An isoleucine on a helix of barstar, the barnase inhibitor, here from Cyanophyceae, offers a greasy foothold between acidic side chains and beside a strand. A 79-residue minibinder is modelled against this site. All structures and binding effects described here are computed, and none has been measured.

The target sequence is: MNNILATLQGDREPGIYTITGDLALDELIAACEERHFKLFVIEGDRIASKSDFLRESSQVMNFPDYFGANWDGFEECLTDLEWLPANGYVVLYLHPEHFATAQPDDWAVLISILRSAVEQWKDTESPLFVFLQPHPSSSIEFEKL

The starting binder is: MSEIFEYGEELRERGKRAAEYMAESVLRYLRRQAEEMSDEELEEAAEEMAENLDDKKSRTYFLLMMAVILEVFEEREAQ

Structure prediction before any mutation:
């Protein structure tokens, strides 16, 4: 958990990271509140498909009614977020391996969109961080914290 | 169970205000954690959180979790 807090403090670039230890949610909540960051929790136990992911993420991030439940719409909304203004955004995606295993091609599209969104937010004063917490035996690999 | 109701309406209202800073998905996640706990575990958690409300580092988490615990107890009592 200390690496996550250090990352939010600026010790690491915004990006996609894998959490390998226990999640200290109380500390993550406090860090986000202190920084006026919006924290989103995506519970991957309920997500095994593109349609599951689009539905869950739209609810989690309060996407507007014009959201057209497709990857282009997801990317547009994720890089907008004007309805949830904040100094930064943190996505905590728990158990992402269910989606990644069930639909690996769509998982790769999701990851491509997340990488692009992270880069687009770097052009603003509000960074986007994505933290994945897969099962330890998962093949999901990003910079570990 | 009666000890949880002593934290009552004031803590529930403070938890609602704390939740205004967070996306609803945080509360939904915390709620599911509480639903997995026994009545005894919930009471112990509520007591611990009440003892730590002066800790500014974790105060928001404790307020959110307390509000969630109260909701779970109310639903179990209604069953």
């Amino acid at each position: 958990m200390n690496n996550i807090l250090a990352t939010l403090q600026g010790d690491r670039e915004p990006g996609i990271y894998t959490i390998t230890g226990d999640l200290a949610l109380d500390e993550l909540i406090a860090a986000c509140e202190e920084r006026h960051f919006k924290l989103f929790v995506i519970e991957g136990d309920r997500i095994a498909s593109k349609s599951d992911f689009l539905r869950e993420s739209s609810q989690v991030m309060n996407f507007p009614d014009y959201f057209g439940a497709n990857w282009d719409g997801f990317e547009e909304c994720l890089t907008d977020l004007e309805w949830l203004p904040a100094n930064g955004y943190v996505v905590l995606y728990l158990h992402p391996e269910h989606f990644a295993t069930a639909q690996p091609d769509d998982w790769a599209v999701l990851i491509s969109i997340l990488r692009s969104a992270v880069e687009q937010w770097k052009d603003t004063e509000s960074p986007l961080f994505v933290f994945l917490q897969p099962h330890p035996s998962s093949s999901i690999e990003f910079e570990k914290l | 169970m009666s000890e949880i109701f002593e934290y009552g309406e004031e803590l529930r209202e403070r938890g609602k205000r704390a939740a205004e800073y967070m996306a609803e998905s945080v509360l939904r996640y915390l709620r599911r954690q509480a639903e997995e706990m026994s009545d005894e575990e919930l009471e112990e958690a509520a007591e611990e959180m009440a003892e730590n409300l002066d800790d500014k580092k974790s105060r928001t988490y404790f307020l959110l979790m307390m509000a969630v615990i109260l909701e779970v107890f109310e639903e179990r009592e209604a069953q």

That isoleucine is the target's I29. The binder covers it with its second and fourth helices and a loop, while the second helix also runs along the target's strand at V41. Each variant is made from the running best, initially the starting binder, and compared with it.

R28K alters a second-helix arginine that forms a salt bridge with the target's E56. With this mutation, the predicted association seems to hold, and the running best stays. The lysine finds no steady partner, which suggests that this bridge alone contributes little.

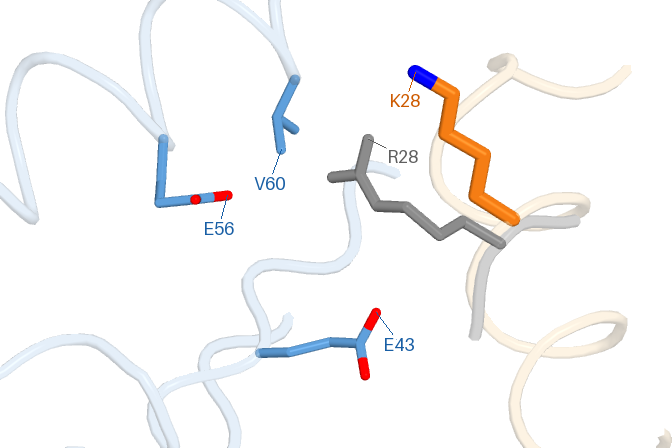
R28K near the target's E43, E56 and V60, with the old side chain gray, the new one orange and target residues blue. Only one of the repeated predictions is pictured each time, with dashes for its possible hydrogen bonds; the text follows the consensus of the predictions, so the two can differ.

E20M, V26L and R32Q come together. The binder's E20 grazes the target's K38, V26 rests on its I29 and L39, and R32 pairs with its E43. The variant's predicted affinity probably sinks below the running best. No reliable pose emerges; crowding by leucine or loss of the charge pair could be responsible.

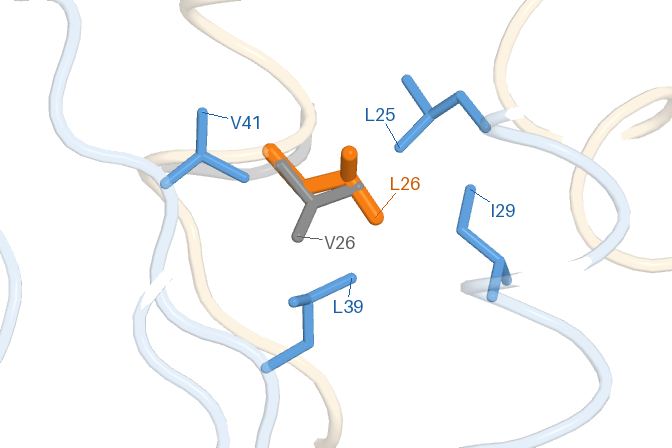
V26L among the target's L25, I29, L39 and V41.

Y21K, K57E and T60K replace two residues that only brush the target, plus a fourth-helix threonine that lies against the target's I29 and hydrogen-bonds to its E33. After these mutations, the predicted affinity is lower. The binder's placement becomes uncertain. Lysine may fit the threonine's spot poorly, or the new glutamate may be repelled by the acidic helix.

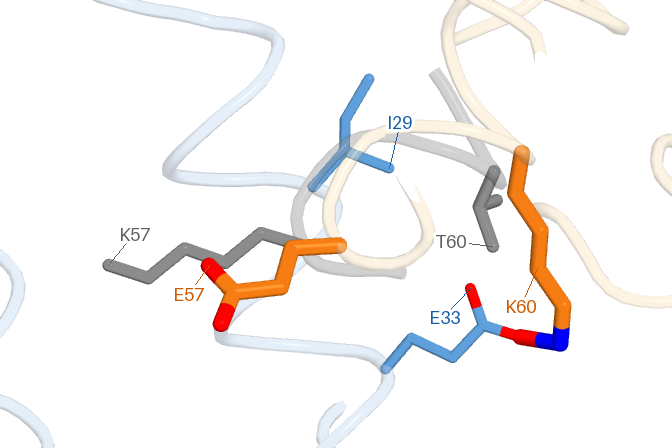
T60K and K57E, with the target's I29 and E33.

F5E puts a charge on the first helix, where phenylalanine has no lasting target contact. It may leave the binder about as potent at binding as the running best, by prediction, and is not kept. The glutamate also stays clear of the target, consistent with the neutral result.

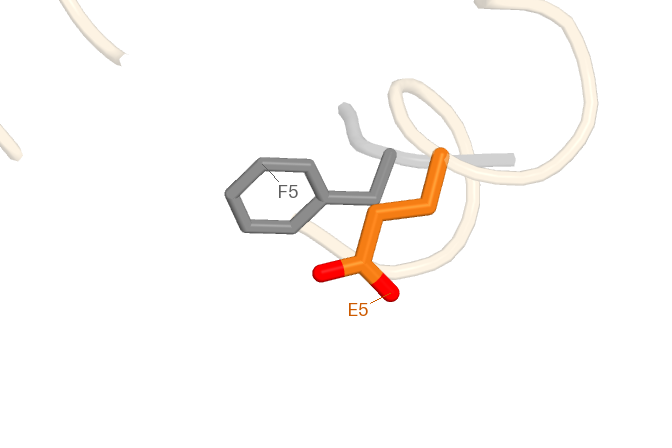
F5E, with no target residue close enough to draw.

Y61H changes a fourth-helix ring that leans on the target's D26 and I29. Of the running best and this variant, neither is predicted to be the better binder, so tyrosine stays. Histidine touches the same residues, so a smaller ring apparently suffices.

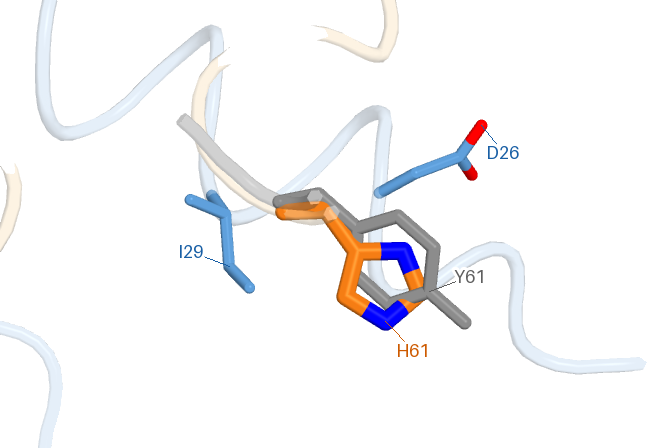
Y61H beside the target's D26 and I29.

V26T swaps a methyl for a hydroxyl on the second-helix valine that meets the target's I29 and L39. With it, the modelled association seems to deteriorate. The pose is no longer dependable. Since the two side chains have nearly the same shape, the likely cost is burying a polar group against hydrophobic neighbours.

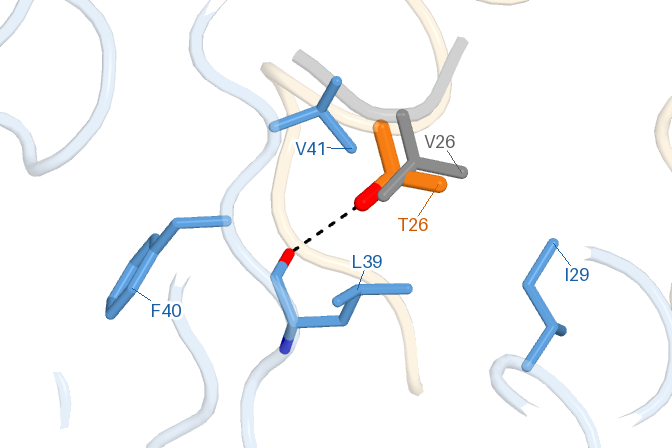
V26T with the target's I29, L39, F40 and V41.

L30N, T60R and L64F alter a leucine skimming the target's L25, the threonine bonded to its E33, and a leucine on its I29. The variant's predicted affinity probably falls far below the running best. No convincing pose remains. Larger side chains may crowd the target's helix, although the asparagine could also disturb the binder's fold.

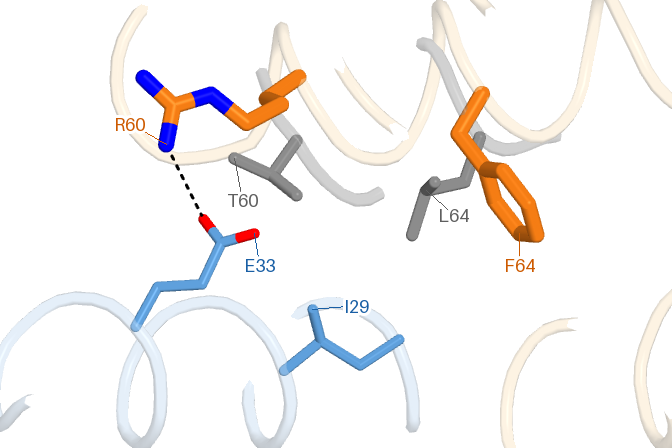
T60R and L64F facing the target's I29 and E33.

Y29L replaces the second-helix tyrosine that sits on the target's L25, V41, E43 and L94. After Y29L, the predicted affinity is higher, and this becomes the running best. Leucine keeps those partners, while the binder's M22 leaves the target's E33 and Y61 leaves its I29. This mostly hydrophobic patch may prefer a side chain without a hydroxyl.

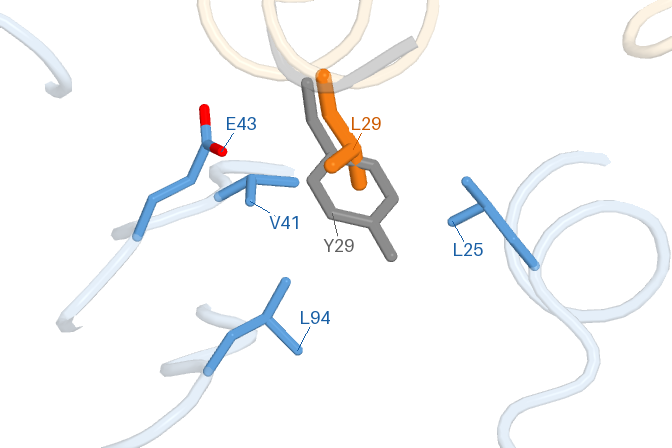
Y29L against the target's L25, V41, E43 and L94.

A23M lengthens a loop alanine that now only grazes the target's K38, L39 and F40. It may render the binder more potent at binding, according to the prediction, and is carried forward. Methionine settles on the target's F40 and L84, plausibly covering a nonpolar surface that alanine is too short to reach fully.

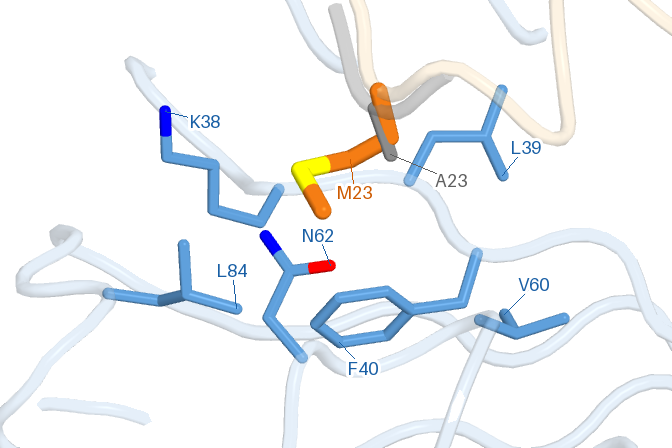
A23M near the target's K38, L39, F40 and L84.

M23T, V26M and Y61N change that methionine, the valine on the target's I29 and L39, and the tyrosine on its D26. Of the two designs, the better predicted binder is the running best, by a wide margin. The variant cannot be placed with confidence. It shortens one hydrophobic contact and lengthens another, but the individual effects cannot be separated.

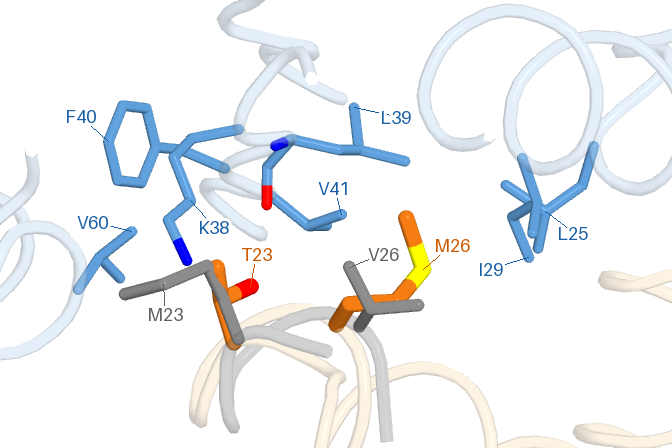
M23T and V26M laid onto the earlier design's pose, near the target's I29, L39, F40 and V41.

V26M, R28K and R32L alter the same valine and both second-helix arginines. The binder's R28 now bridges to the target's E43 and E56, and R32 to its E43. With these mutations, the modelled association seems to deteriorate sharply. No trustworthy pose is found. R28K alone was tolerated earlier, so suspicion falls more on the other two mutations, or on removing both arginines at once.

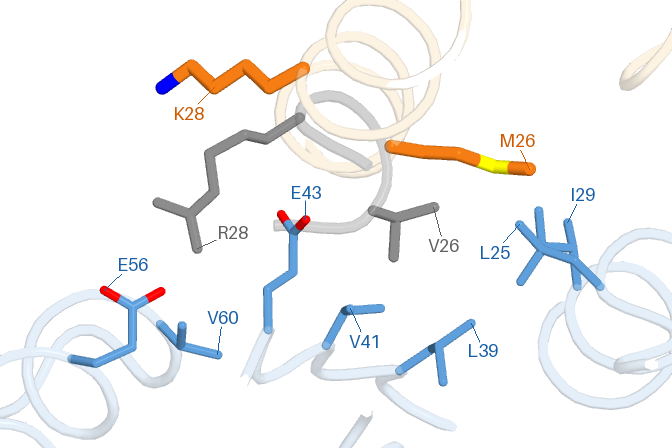
V26M and R28K laid onto the earlier design's pose, near the target's I29, L39, E43 and E56.

M23F and R32L replace the methionine on the target's F40 and L84 and the arginine paired with its E43. The variant's predicted affinity probably sinks far below the running best. Phenylalanine lands instead on the target's I29, C32, E33 and L39, and the binder's M22 moves onto target residues H36, F37 and K38. The leucine makes no steady contact, the binder's R28 loses the target's E43, and its L29 loses the target's L25. The new loop contacts apparently fail to repay these losses.

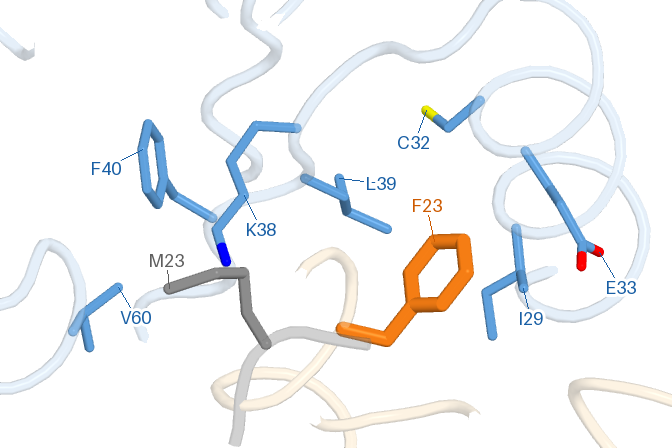
M23F with the target's I29, C32, E33, L39 and F40.

S38T and M66I change a loop residue and a fourth-helix residue, neither in steady contact with the target. After them, the predicted affinity is higher, and both enter the running best. The new side chains also stay off the target, so contacts do not explain the gain.

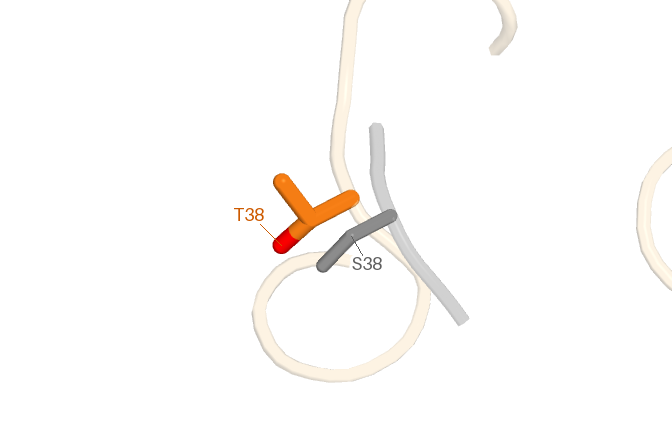
S38T, with no target residue near enough to show.

M22Q, V26L and L29Y alter the loop methionine on the target's I29, the valine on its I29 and L39, and the leucine on its L25, V41, E43 and L94. They may render the binder much less potent at binding, as computed. Its pose is left unresolved. Restoring tyrosine undoes an earlier gain, and the other mutations may add polarity and crowding around the target's I29.

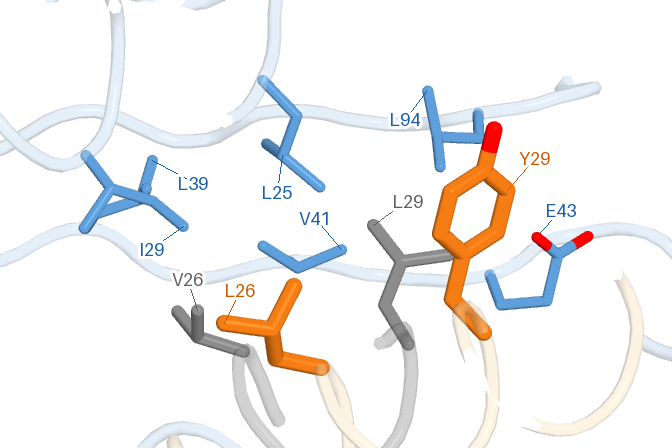
L29Y and V26L near the target's L25, I29, L39, V41 and L94.

Y7N, L29F and A67L combine two positions off the interface with the leucine on the target's L25, V41, E43 and L94. Of the two designs, the better predicted binder is the variant, and all three mutations are kept. Phenylalanine holds the same partners, the other two remain off the target, and the binder's V26 loses the target's I29. A ring without a hydroxyl may suit the patch, but no mutation can be credited alone.

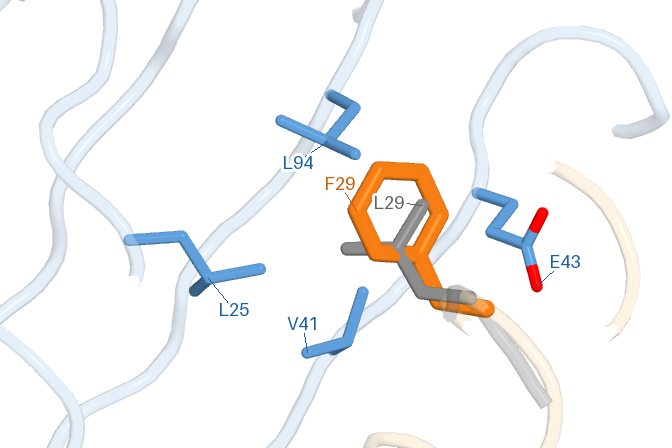
L29F against the target's L25, V41, E43 and L94.

Y21S and M22F replace a tyrosine brushing the target's K38 and the methionine on its I29. With them, the predicted association seems to deteriorate. Serine has no steady partner, phenylalanine still meets the target's I29, and the binder's R28 loses its bridge to the target's E43. The rigid ring may nudge the binder out of position.

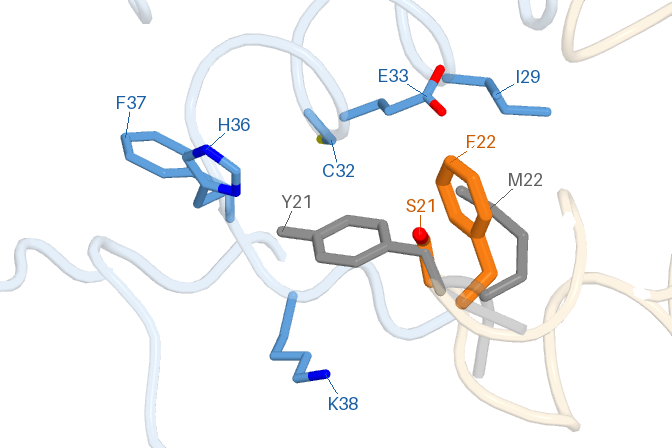
M22F and Y21S near the target's I29, E33, F37 and K38.

M22W, R28L and K57A change that methionine, the arginine bridging to the target's E43 and E56, and a loop lysine now paired with its E27. The variant's predicted affinity probably sinks below the running best. Tryptophan spreads over the target's I29, C32, E33 and L39, leucine meets its Q59, and alanine barely reaches it. The binder's M23 leaves the target's F40 and L84, and the hydrogen bond from the binder's S25 moves from the target's V41 backbone to that of L39. This shift and the missing salt bridges probably outweigh the added contacts.

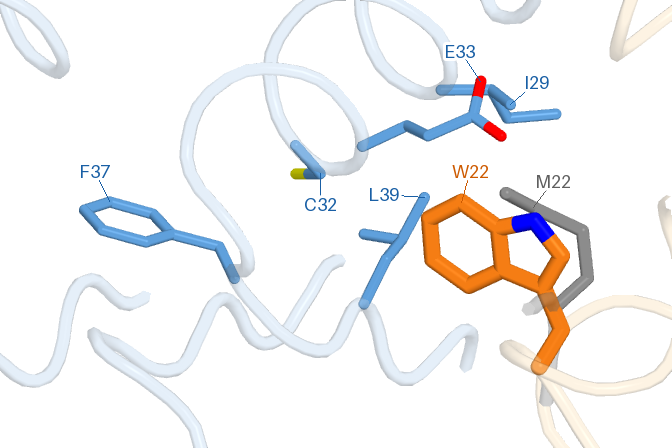
M22W beside the target's I29, C32, E33, F37 and L39.

The best design overall carries Y7N, A23M, Y29F, S38T, M66I and A67L. It is predicted to bind far better than the start, with a confidently modelled interface.

Its sequence is: MSEIFENGEELRERGKRAAEYMMESVLRFLRRQAEEMTDEELEEAAEEMAENLDDKKSRTYFLLMILVILEVFEEREAQ

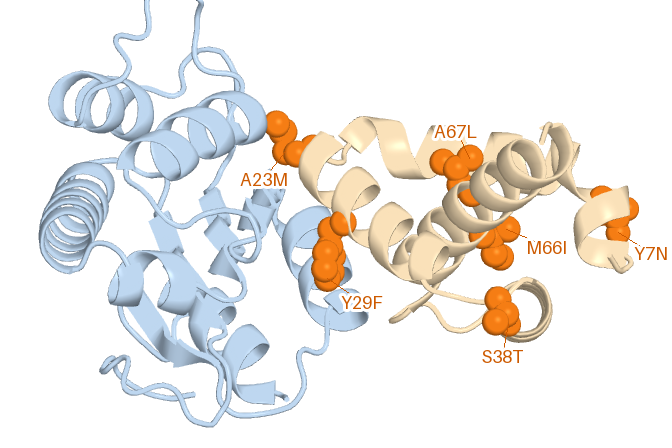
The final complex, with the target pale blue, the binder pale orange and side chains that differ from the start as orange spheres.

For this target, the predictions favor a closely fitted hydrophobic centre. At binder position 29, they favor leucine or phenylalanine over tyrosine, covering the target's L25, V41 and L94. Position 23 suits a long, flexible methionine reaching the target's F40 and L84. Position 26 suits a compact, nonpolar valine against its L39: threonine is predicted to weaken binding, as is every combination that enlarges it. Methionine at binder position 22 covers the target's I29, and variants with rings there fare worse, though always alongside other mutations.

Around this centre, the favored design has polar partners for a largely acidic rim. The binder's S25 hydrogen-bonds to the target's V41 backbone, S58 to its D26 and T60 to its E33, while R28, R32 and K57 pair with target glutamates. Binder positions 28 and 61 tolerate conservative swaps. The predictions argue against combinations that remove R32, put long basic side chains at position 60, or gain loop contacts by displacing the binder from the target's strand.